Side-chain changes in a minibinder against an N-acetyltransferase domain

The target was an N-acetyltransferase domain-containing protein.

Target sequence: MGMSVTISVATEQDAEQIFKLQYLCFQSEAALYGNYRIDPLVQSLDSVRQEVAADCVYVARLGEEVVGSVRGSVTDDGSASIGKLCVHPRLQGHGIGARLLRAAESALAGERGAKRFRLHTGHRSENNLRLYRRVGYETVGTSQGSDGVPMIVLEKAAEAYVATA

Starting minibinder: GEDEDEDEELLKKILLDLIEVGADMILRRMGKNEKIDEKEIVKEMRKELKKNYPGLSEEVTNELIKFLVKDLKKRFGQ

The predicted pose of the binder on its target:
């Protein structure tokens, strides 16, 4: 691993690698909850392609390989939903997740006008919870996904990305 | 609580490695509009196990590969 990881906006050509990475990364989460029907594992390749085209999607690259990804979109109320954060299992613990989050947050706030970021993560996903709290997210509630997984809802204000006027 | 077994952690690593090998092969074939070749996937998974986990028995190797190929075909619509 002599090359550095770069972060950039996803392109249509990245969709297949994002799809593979998503399937790989969520195996451990599925096992944790005993549920292999969670959304990241049942999402089709065509659906991933549509999100890459329409949403704010960033990838982490090591050479030509996509080794991380994140997706976000803004709703009418000015908040952004951020999700499907993936970092290749062999590359976790090197700050890639935080870098992906920062890139997505910056784009959602700056280019798409988001005032607030919201994400959901499984209540037993300790590494994800630790990451989100470290980068400034706070628990604001709980929910249950359509797949039955108990989720923690976290939010973060976009004030760090607001330009002074 | 009860500590996780070292064997359980090893199994997780093996499964993720094989999933990556199989998923890469399926996606390459789908991108070329080619049918997947299950025998080729099995061959590459065995190669991966011999390279990185040479101590696995033949019986364990066969069971892991059989299970994962079936799961991957289901998940990728094959």
């Amino acid at each position: 691993m002599g090359m550095s990881v770069t972060i950039s906006v996803a392109t249509e050509q990245d969709a297949e690698q994002i799809f593979k990475l998503q399937y790989l990364c969520f195996q451990s989460e599925a096992a944790l909850y005993g549920n292999y029907r969670i959304d990241p594992l049942v999402q089709s390749l065509d659906s991933v392609r549509q999100e890459v085209a329409a949403d704010c999607v960033y990838v982490a690259r090591l050479g030509e390989e996509v080794v991380g990804s994140v997706r976000g979109s803004v709703t009418d109320d000015g908040s952004a939903s951020i999700g499907k954060l993936c970092v290749h299992p062999r590359l976790q613990g090197h700050g890639i997740g935080a870098r992906l989050l920062r890139a997505a947050e910056s784009a959602l706030a700056g280019e798409r006008g988001a005032k607030r970021f919201r994400l959901h993560t499984g209540h037993r996903s300790e590494n994800n919870l630790r990451l989100y709290r470290r980068v400034g997210y706070e628990t604001v509630g709980t929910s249950q996904g359509s797949d039955g997984v108990p989720m923690i809802v976290l939010e973060k204000a976009a004030e760090a990305y607001v330009a002074t006027a | 609580g009860e500590d996780e077994d070292e064997d359980e952690e090893l199994l997780k690593k093996i499964l993720l490695d094989l999933i990556e090998v199989g998923a890469d092969m399926i996606l390459r074939r789908m991108g070329k509009n080619e049918k997947i070749d299950e025998k080729e996937i099995v061959k590459e998974m065995r190669k991966e196990l011999k390279k990185n986990y040479p101590g696995l028995s033949e019986e364990v190797t066969n069971e892991l590969i059989k299970f994962l190929v079936k799961d991957l075909k289901k998940r990728f619509g094959q």

All structures and binding outcomes here were computed, not measured.

The first mutant swapped the binder's Leu27 to Phe and Asp71 to Arg, and predicted binding suffered. In the starting design, which served as the baseline, Leu27 on the first helix lay against target Phe19 and Lys20, while Asp71 on the third helix only grazed target Tyr23. The mutant could not be placed reliably on the target, so its contacts offered no explanation. Both swaps were dropped.

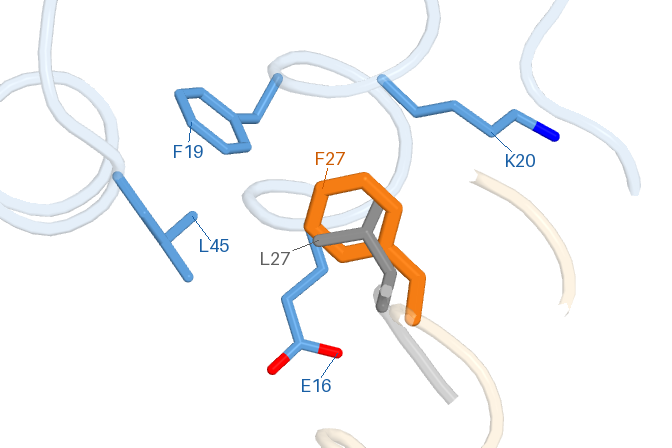
Binder Leu27 to Phe near target Glu16, Phe19, Lys20 and Leu45, with the old side chain gray, the new one orange and the target's residues blue. Dashes in these pictures mark polar contacts in a single prediction; a bond that most other predictions lack is treated as absent in the text.

Next came Leu16 to Thr with Arg75 to Leu, and modelled binding worsened. Leu16, on the first helix, had covered target Leu24, Gln27 and Pro89. Arg75, on the third, had rested on target Tyr23, Tyr36 and Leu41 and made a hydrogen bond to the Tyr36 backbone. Threonine offers less nonpolar surface than leucine, and a leucine side chain cannot form hydrogen bonds, but with no dependable model of the complex neither swap could be blamed.

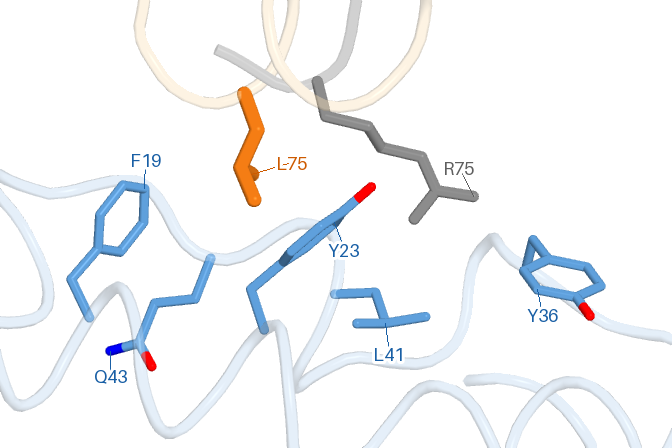
Binder Arg75 to Leu beside target Phe19, Tyr23, Tyr36 and Leu41.

Introduced together, Glu2 to Asn, Ala23 to Ile and Arg75 to Leu improved the predicted affinity. Binder position 2, in a loop, had no lasting contact either way. Ala23 had hardly reached target Lys20, whereas the larger isoleucine settled against both Lys20 and Tyr23. Leu75 gave up the arginine's contacts with target Tyr36 and Leu41 and sat on the rings of Phe19 and Tyr23. Better nonpolar cover of this patch plausibly outweighed the loss of packing between binder Glu20 and target His88, and between binder Leu27 and target Lys20. This mutant became the baseline.

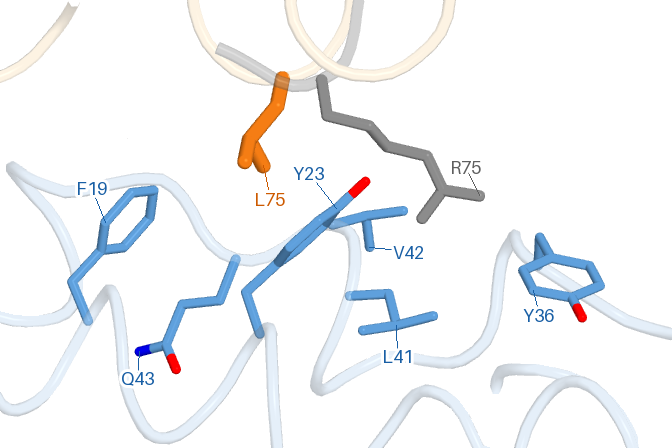
Binder Arg75 to Leu with target Phe19, Tyr23, Tyr36, Leu41 and Val42.

For this new baseline, Ile23 to Ala with Leu75 to Arg hindered predicted binding. Alanine again only brushed target Lys20, and arginine lay on target Tyr23 and Leu41 without reaching Phe19. Binder Leu27 regained target Lys20 and binder Asp71 formed a hydrogen bond to target Tyr23, but these did not compensate. Since Asn2 was still present, the earlier gain appeared to depend on Ile23, Leu75 or both, and both were kept.

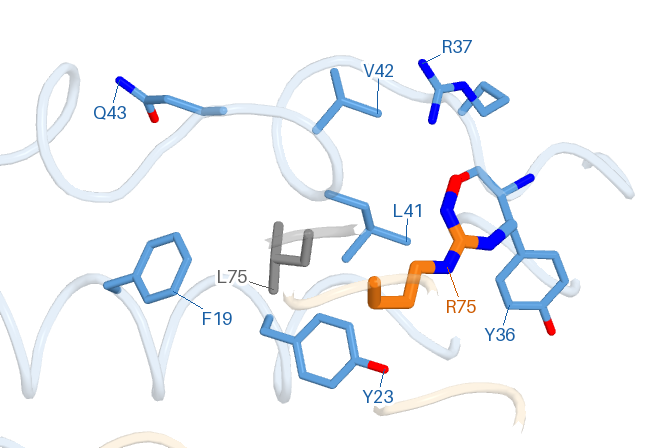
Binder Leu75 to Arg among target Phe19, Tyr23, Tyr36, Arg37 and Leu41.

With Ile14 to Val in the first helix and Asn52 to Phe in the second, computed binding improved. Neither position touched the target consistently, before or after, so direct contacts did not explain the result. Elsewhere, binder Glu20 gained a salt bridge to target Arg90, while binder Leu68 packed against target Tyr23 and Asp71 made a hydrogen bond to it. The swaps may have slightly altered how the helices sat. Both entered the baseline.

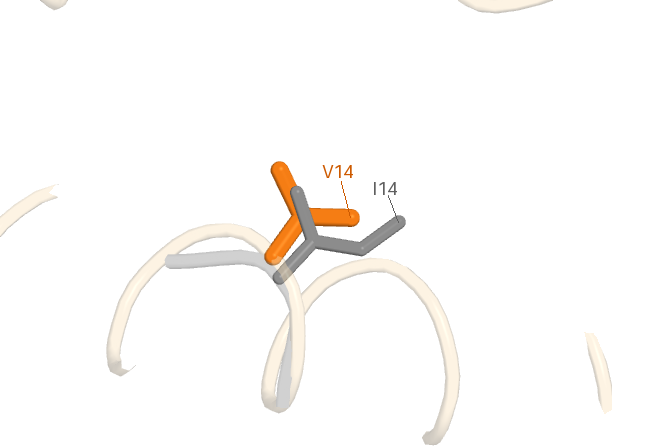
Binder Ile14 to Val, with no target residue near enough to be drawn.

The next mutant carried Leu15 to Gln and Glu20 to Tyr, and predicted binding worsened sharply. Leu15 had only skimmed target Gln27, but Glu20, in the middle of the first helix's binding face, had formed salt bridges with target Lys20 and Arg90. No reliable complex emerged. Replacing that negative charge with a bulky neutral ring was the likelier cause, even though it removed a like-charge pairing with target Glu65. The swaps were not tested separately.

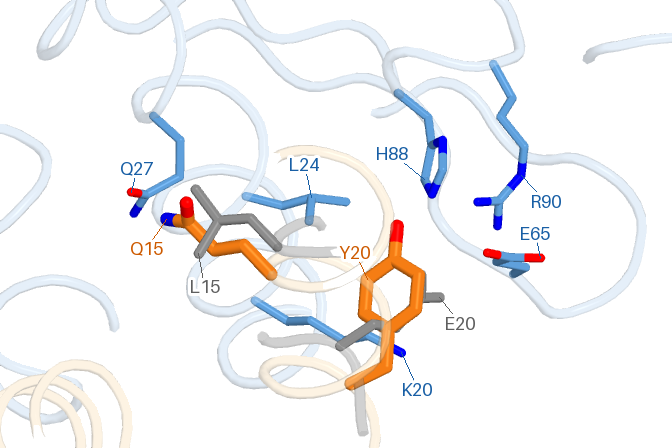
Binder Glu20 to Tyr and Leu15 to Gln, laid onto the baseline's pose, with target Lys20, Gln27, Glu65, His88 and Arg90.

Introducing Leu27 to His and Leu75 to His severely compromised the expected affinity. In this baseline Leu27 leaned on target Glu16. Leu75 nestled among target Phe19, Tyr23, Val42 and Ser44, with its backbone hydrogen-bonded to that of target Leu45. The mutant's position on the target was uncertain, but a flat, polar ring was plausibly a poor substitute for leucine, particularly against the aromatic patch.

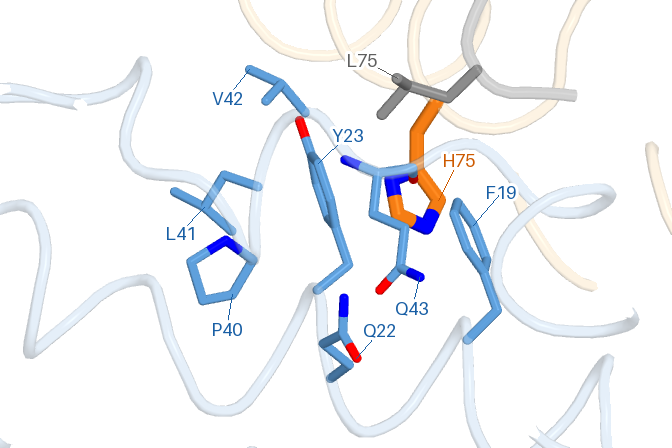
Binder Leu75 to His, laid onto the baseline's pose, near target Phe19, Tyr23, Leu41 and Val42.

For the same baseline, Leu16 to Ile with Leu75 to Arg greatly hindered modelled binding. Leu16 had been resting on target Leu24 and Pro89. Isoleucine is equally nonpolar but branches next to the backbone, which may have changed the fit, while arginine brought a charge back to the site by target Phe19 and Tyr23. Without a trustworthy structure, both explanations remained inferences.

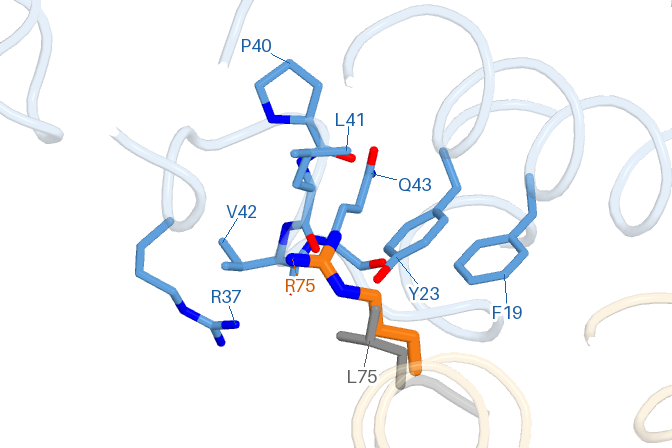
Binder Leu75 to Arg, laid onto the baseline's pose, near target Phe19, Tyr23, Arg37 and Leu41.

As for Leu16 to Met with Phe76 to His, predicted binding suffered badly, and the binder found no well-defined position. Phe76, on the third helix, had packed against target Phe19 and Leu45, nonpolar partners that probably suited a smaller, more polar ring less well. The longer, more flexible methionine may also have sat differently on target Leu24 and Pro89.

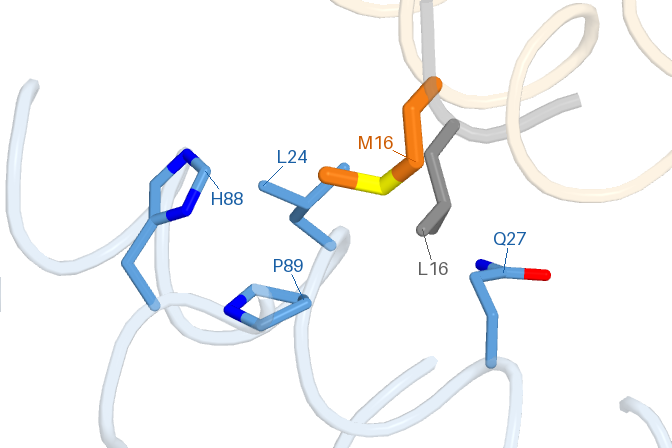
Binder Leu16 to Met, laid onto the baseline's pose, with target Leu24, Gln27, His88 and Pro89.

Leu15 to Ile, Leu27 to Phe and Leu75 to Phe came next, and computed binding became much worse. The leucines had faced target Gln27, Glu16 and the Phe19 and Tyr23 patch, respectively. The new contacts could not be determined. All of these swaps kept the side chains nonpolar, which suggested that shape or bulk mattered as well as hydrophobicity.

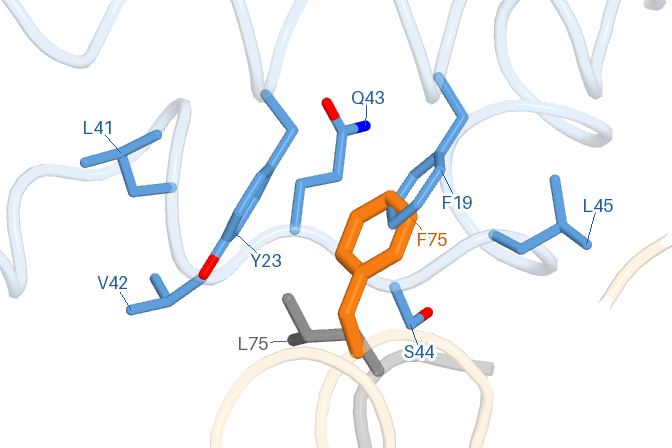
Binder Leu75 to Phe, laid onto the baseline's pose, among target Phe19, Tyr23, Val42, Ser44 and Leu45.

Together, Ile23 to Leu, Leu27 to Tyr and Leu72 to Pro heavily compromised the predicted affinity, leaving no credible binding arrangement. Ile23 had lain on target Lys20 and Tyr23, Leu27 on target Glu16, and Leu72 on target Tyr23. Proline lacks the backbone hydrogen that a helix needs, so it may have bent the third helix, although the other swaps could also have contributed. The baseline stood.

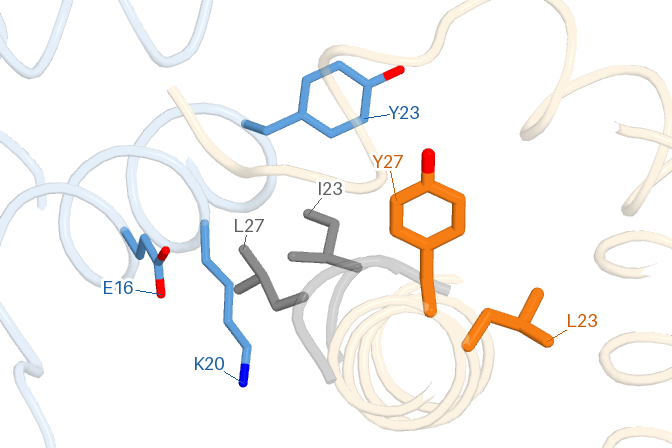
Binder Leu27 to Tyr and Ile23 to Leu, laid onto the baseline's pose, with target Glu16, Lys20 and Tyr23.

For this binder, Ile19 to Leu with Asp71 to Arg helped predicted binding. On the first helix, Leu19 kept the isoleucine's contacts with target Tyr23 and Gln27 but not Leu24. Asp71 had made a hydrogen bond to target Tyr23 and a salt bridge to target Arg37. The longer arginine lost that bridge, but formed hydrogen bonds to both Tyr23 and Gln27 and lay against Tyr36. Binder Leu68 and Leu72 came off target Tyr23, and binder Glu20 lost its bridge to target Arg90.

Arginine's reach may have outweighed these losses, though Leu19 could share the credit. The same arginine had been part of the weaker first mutant, so it guaranteed nothing by itself. Both swaps joined the baseline.

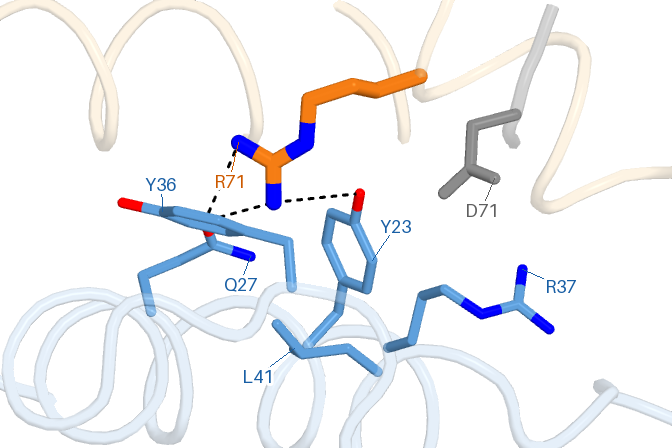
Binder Asp71 to Arg with target Tyr23, Gln27, Tyr36 and Arg37.

In the case of Leu27 to Phe with Leu75 to Tyr, modelled binding suffered greatly. Leu27 had still touched target Glu16, and Leu75 target Phe19 and Tyr23. The mutant's placement was too uncertain to interpret. Like histidine and phenylalanine before it, tyrosine at binder position 75 may have been too broad and rigid for the space that leucine filled.

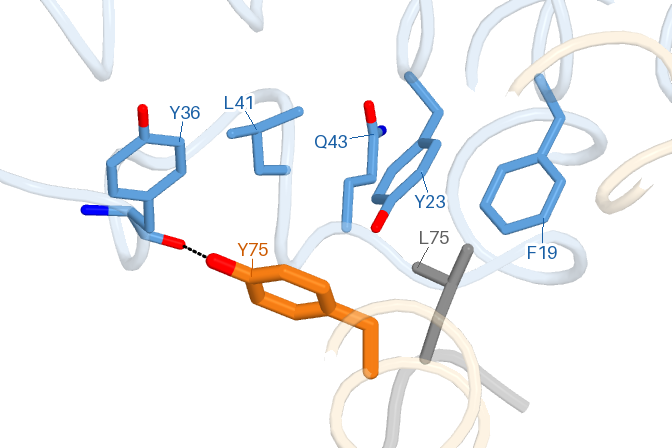
Binder Leu75 to Tyr near target Phe19, Tyr23, Tyr36 and Leu41.

Another mutant paired Leu19 to Tyr with Arg71 to Glu, and predicted binding worsened steeply. Both original residues had engaged target Tyr23 and Gln27, with Arg71 also resting on Tyr36. No convincing complex was obtained. Tyrosine may have crowded the site, while glutamate is shorter than arginine and accepts hydrogen bonds where arginine donates them.

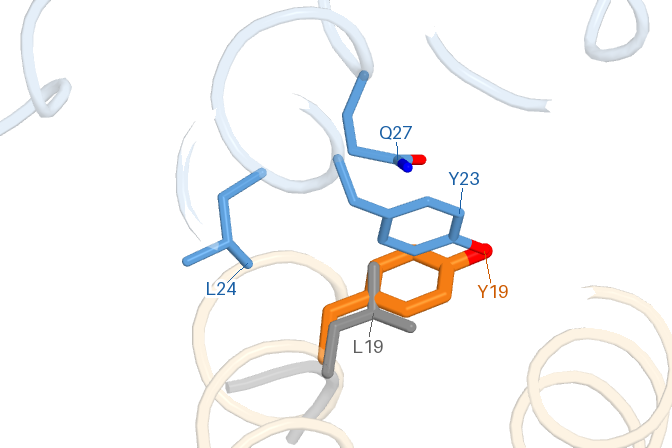
Binder Leu19 to Tyr with target Tyr23, Leu24 and Gln27.

Introduced as a pair, Leu16 to Met and Leu27 to Glu left the expected affinity far lower. Leu16 had covered target Leu24, Gln27 and Pro89, and Leu27 had adjoined target Glu16. Although the new arrangement was unresolved, placing one glutamate beside another could have caused repulsion. Methionine's share was again unknown, and the baseline was retained.

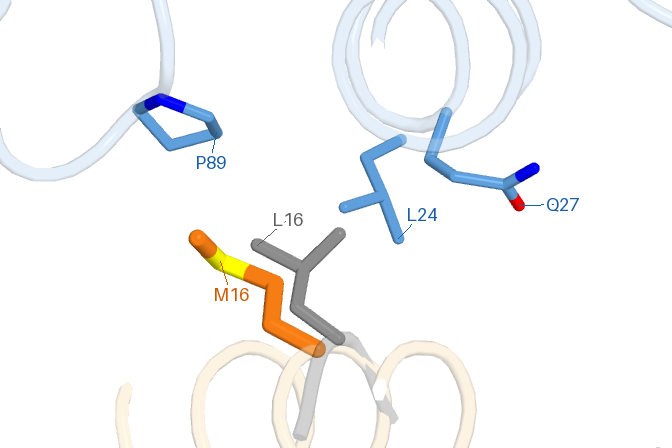
Binder Leu16 to Met, laid onto the baseline's pose, with target Leu24, Gln27 and Pro89.

For this baseline, Lys12 to Leu with Leu16 to Gln helped computed binding. Lys12 had made no persistent contact, but leucine there packed against target Gln27 and Ser28, extending the interface along the first helix. Gln16 stayed on target Gln27 and Pro89, and its amide formed a hydrogen bond to the backbone of target Leu24, whose side chain the leucine had leaned on. Either new interaction could have produced the gain, and the pair was carried forward.

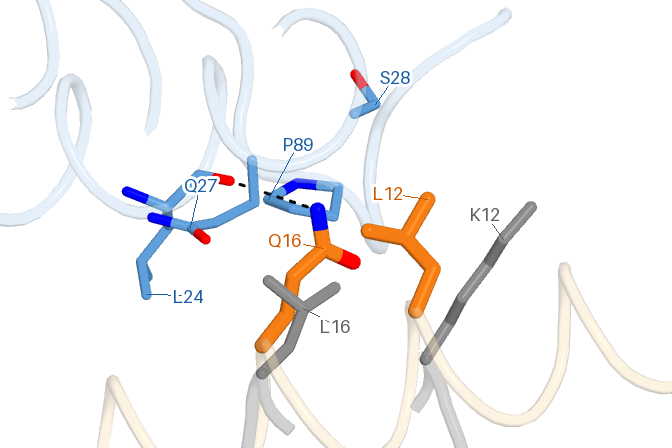
Binder Leu16 to Gln and Lys12 to Leu with target Leu24, Gln27, Ser28 and Pro89.

With Gln16 to Thr and Leu27 to Phe, predicted binding suffered. The short threonine touched only target Gln27, losing Pro89 and the hydrogen bond to the Leu24 backbone. Phe27 kept target Glu16 and also reached Phe19 and Leu45, while binder Lys74 came near the like-charged target Arg37. The ring's broader packing did not ensure a better design, perhaps because the losses at binder position 16 counted for more. Both swaps were discarded.

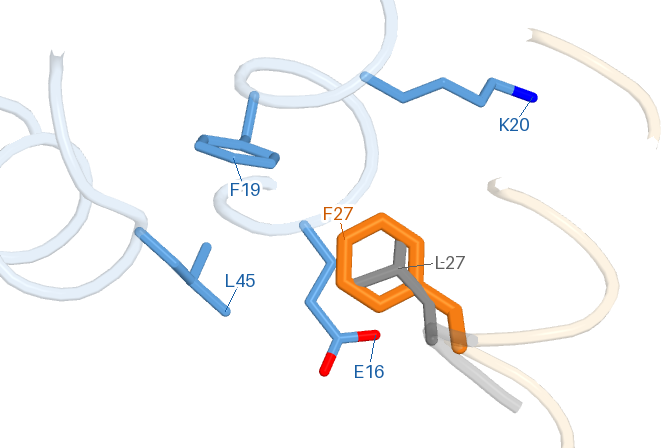
Binder Leu27 to Phe with target Glu16, Phe19, Lys20 and Leu45.

The best design was therefore the baseline that had gained Leu12 and Gln16, and it also carried Asn2, Val14, Leu19, Ile23, Phe52, Arg71 and Leu75. Its interface was modelled with confidence, and its predicted binding was far better than that of the starting design.

Final minibinder: GNDEDEDEELLLKVLQDLLEVGIDMILRRMGKNEKIDEKEIVKEMRKELKKFYPGLSEEVTNELIKFLVKRLKKLFGQ

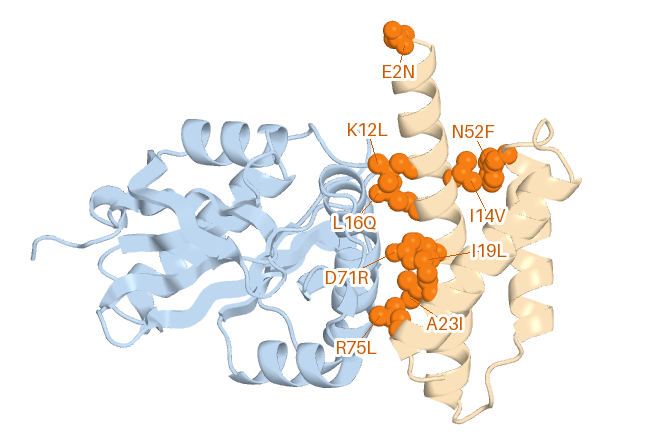
The final complex, with the target pale blue, the binder pale orange and the side chains that differ from the start shown as orange spheres.

The predictions favored a binder that covered target Phe19 and Tyr23 with nonpolar side chains from its first and third helices: Leu19, Ile23, Leu75 and Phe76. Around that core, they favored long hydrogen-bond donors, with binder Arg71 reaching target Tyr23 and Gln27 and binder Gln16 reaching the target's Leu24 backbone. Binder Leu12 and Leu15 added packing around target Gln27. The best model also retained acidic partners for the target's basic residues, with binder Asp17 facing Arg90, and binder Glu20 and Asp24 facing Lys20. Glu20 also made a hydrogen bond to target His88.

The predictions disfavored designs with a ring or a return to arginine at binder position 75, a ring or glutamate in place of Leu27, or threonine, isoleucine or methionine at 16. They also went against tyrosine at 19 or 20, glutamate at 71, proline at 72 and histidine at 76. Because every mutant combined swaps, these preferences rested on combinations and were not verdicts on single residues.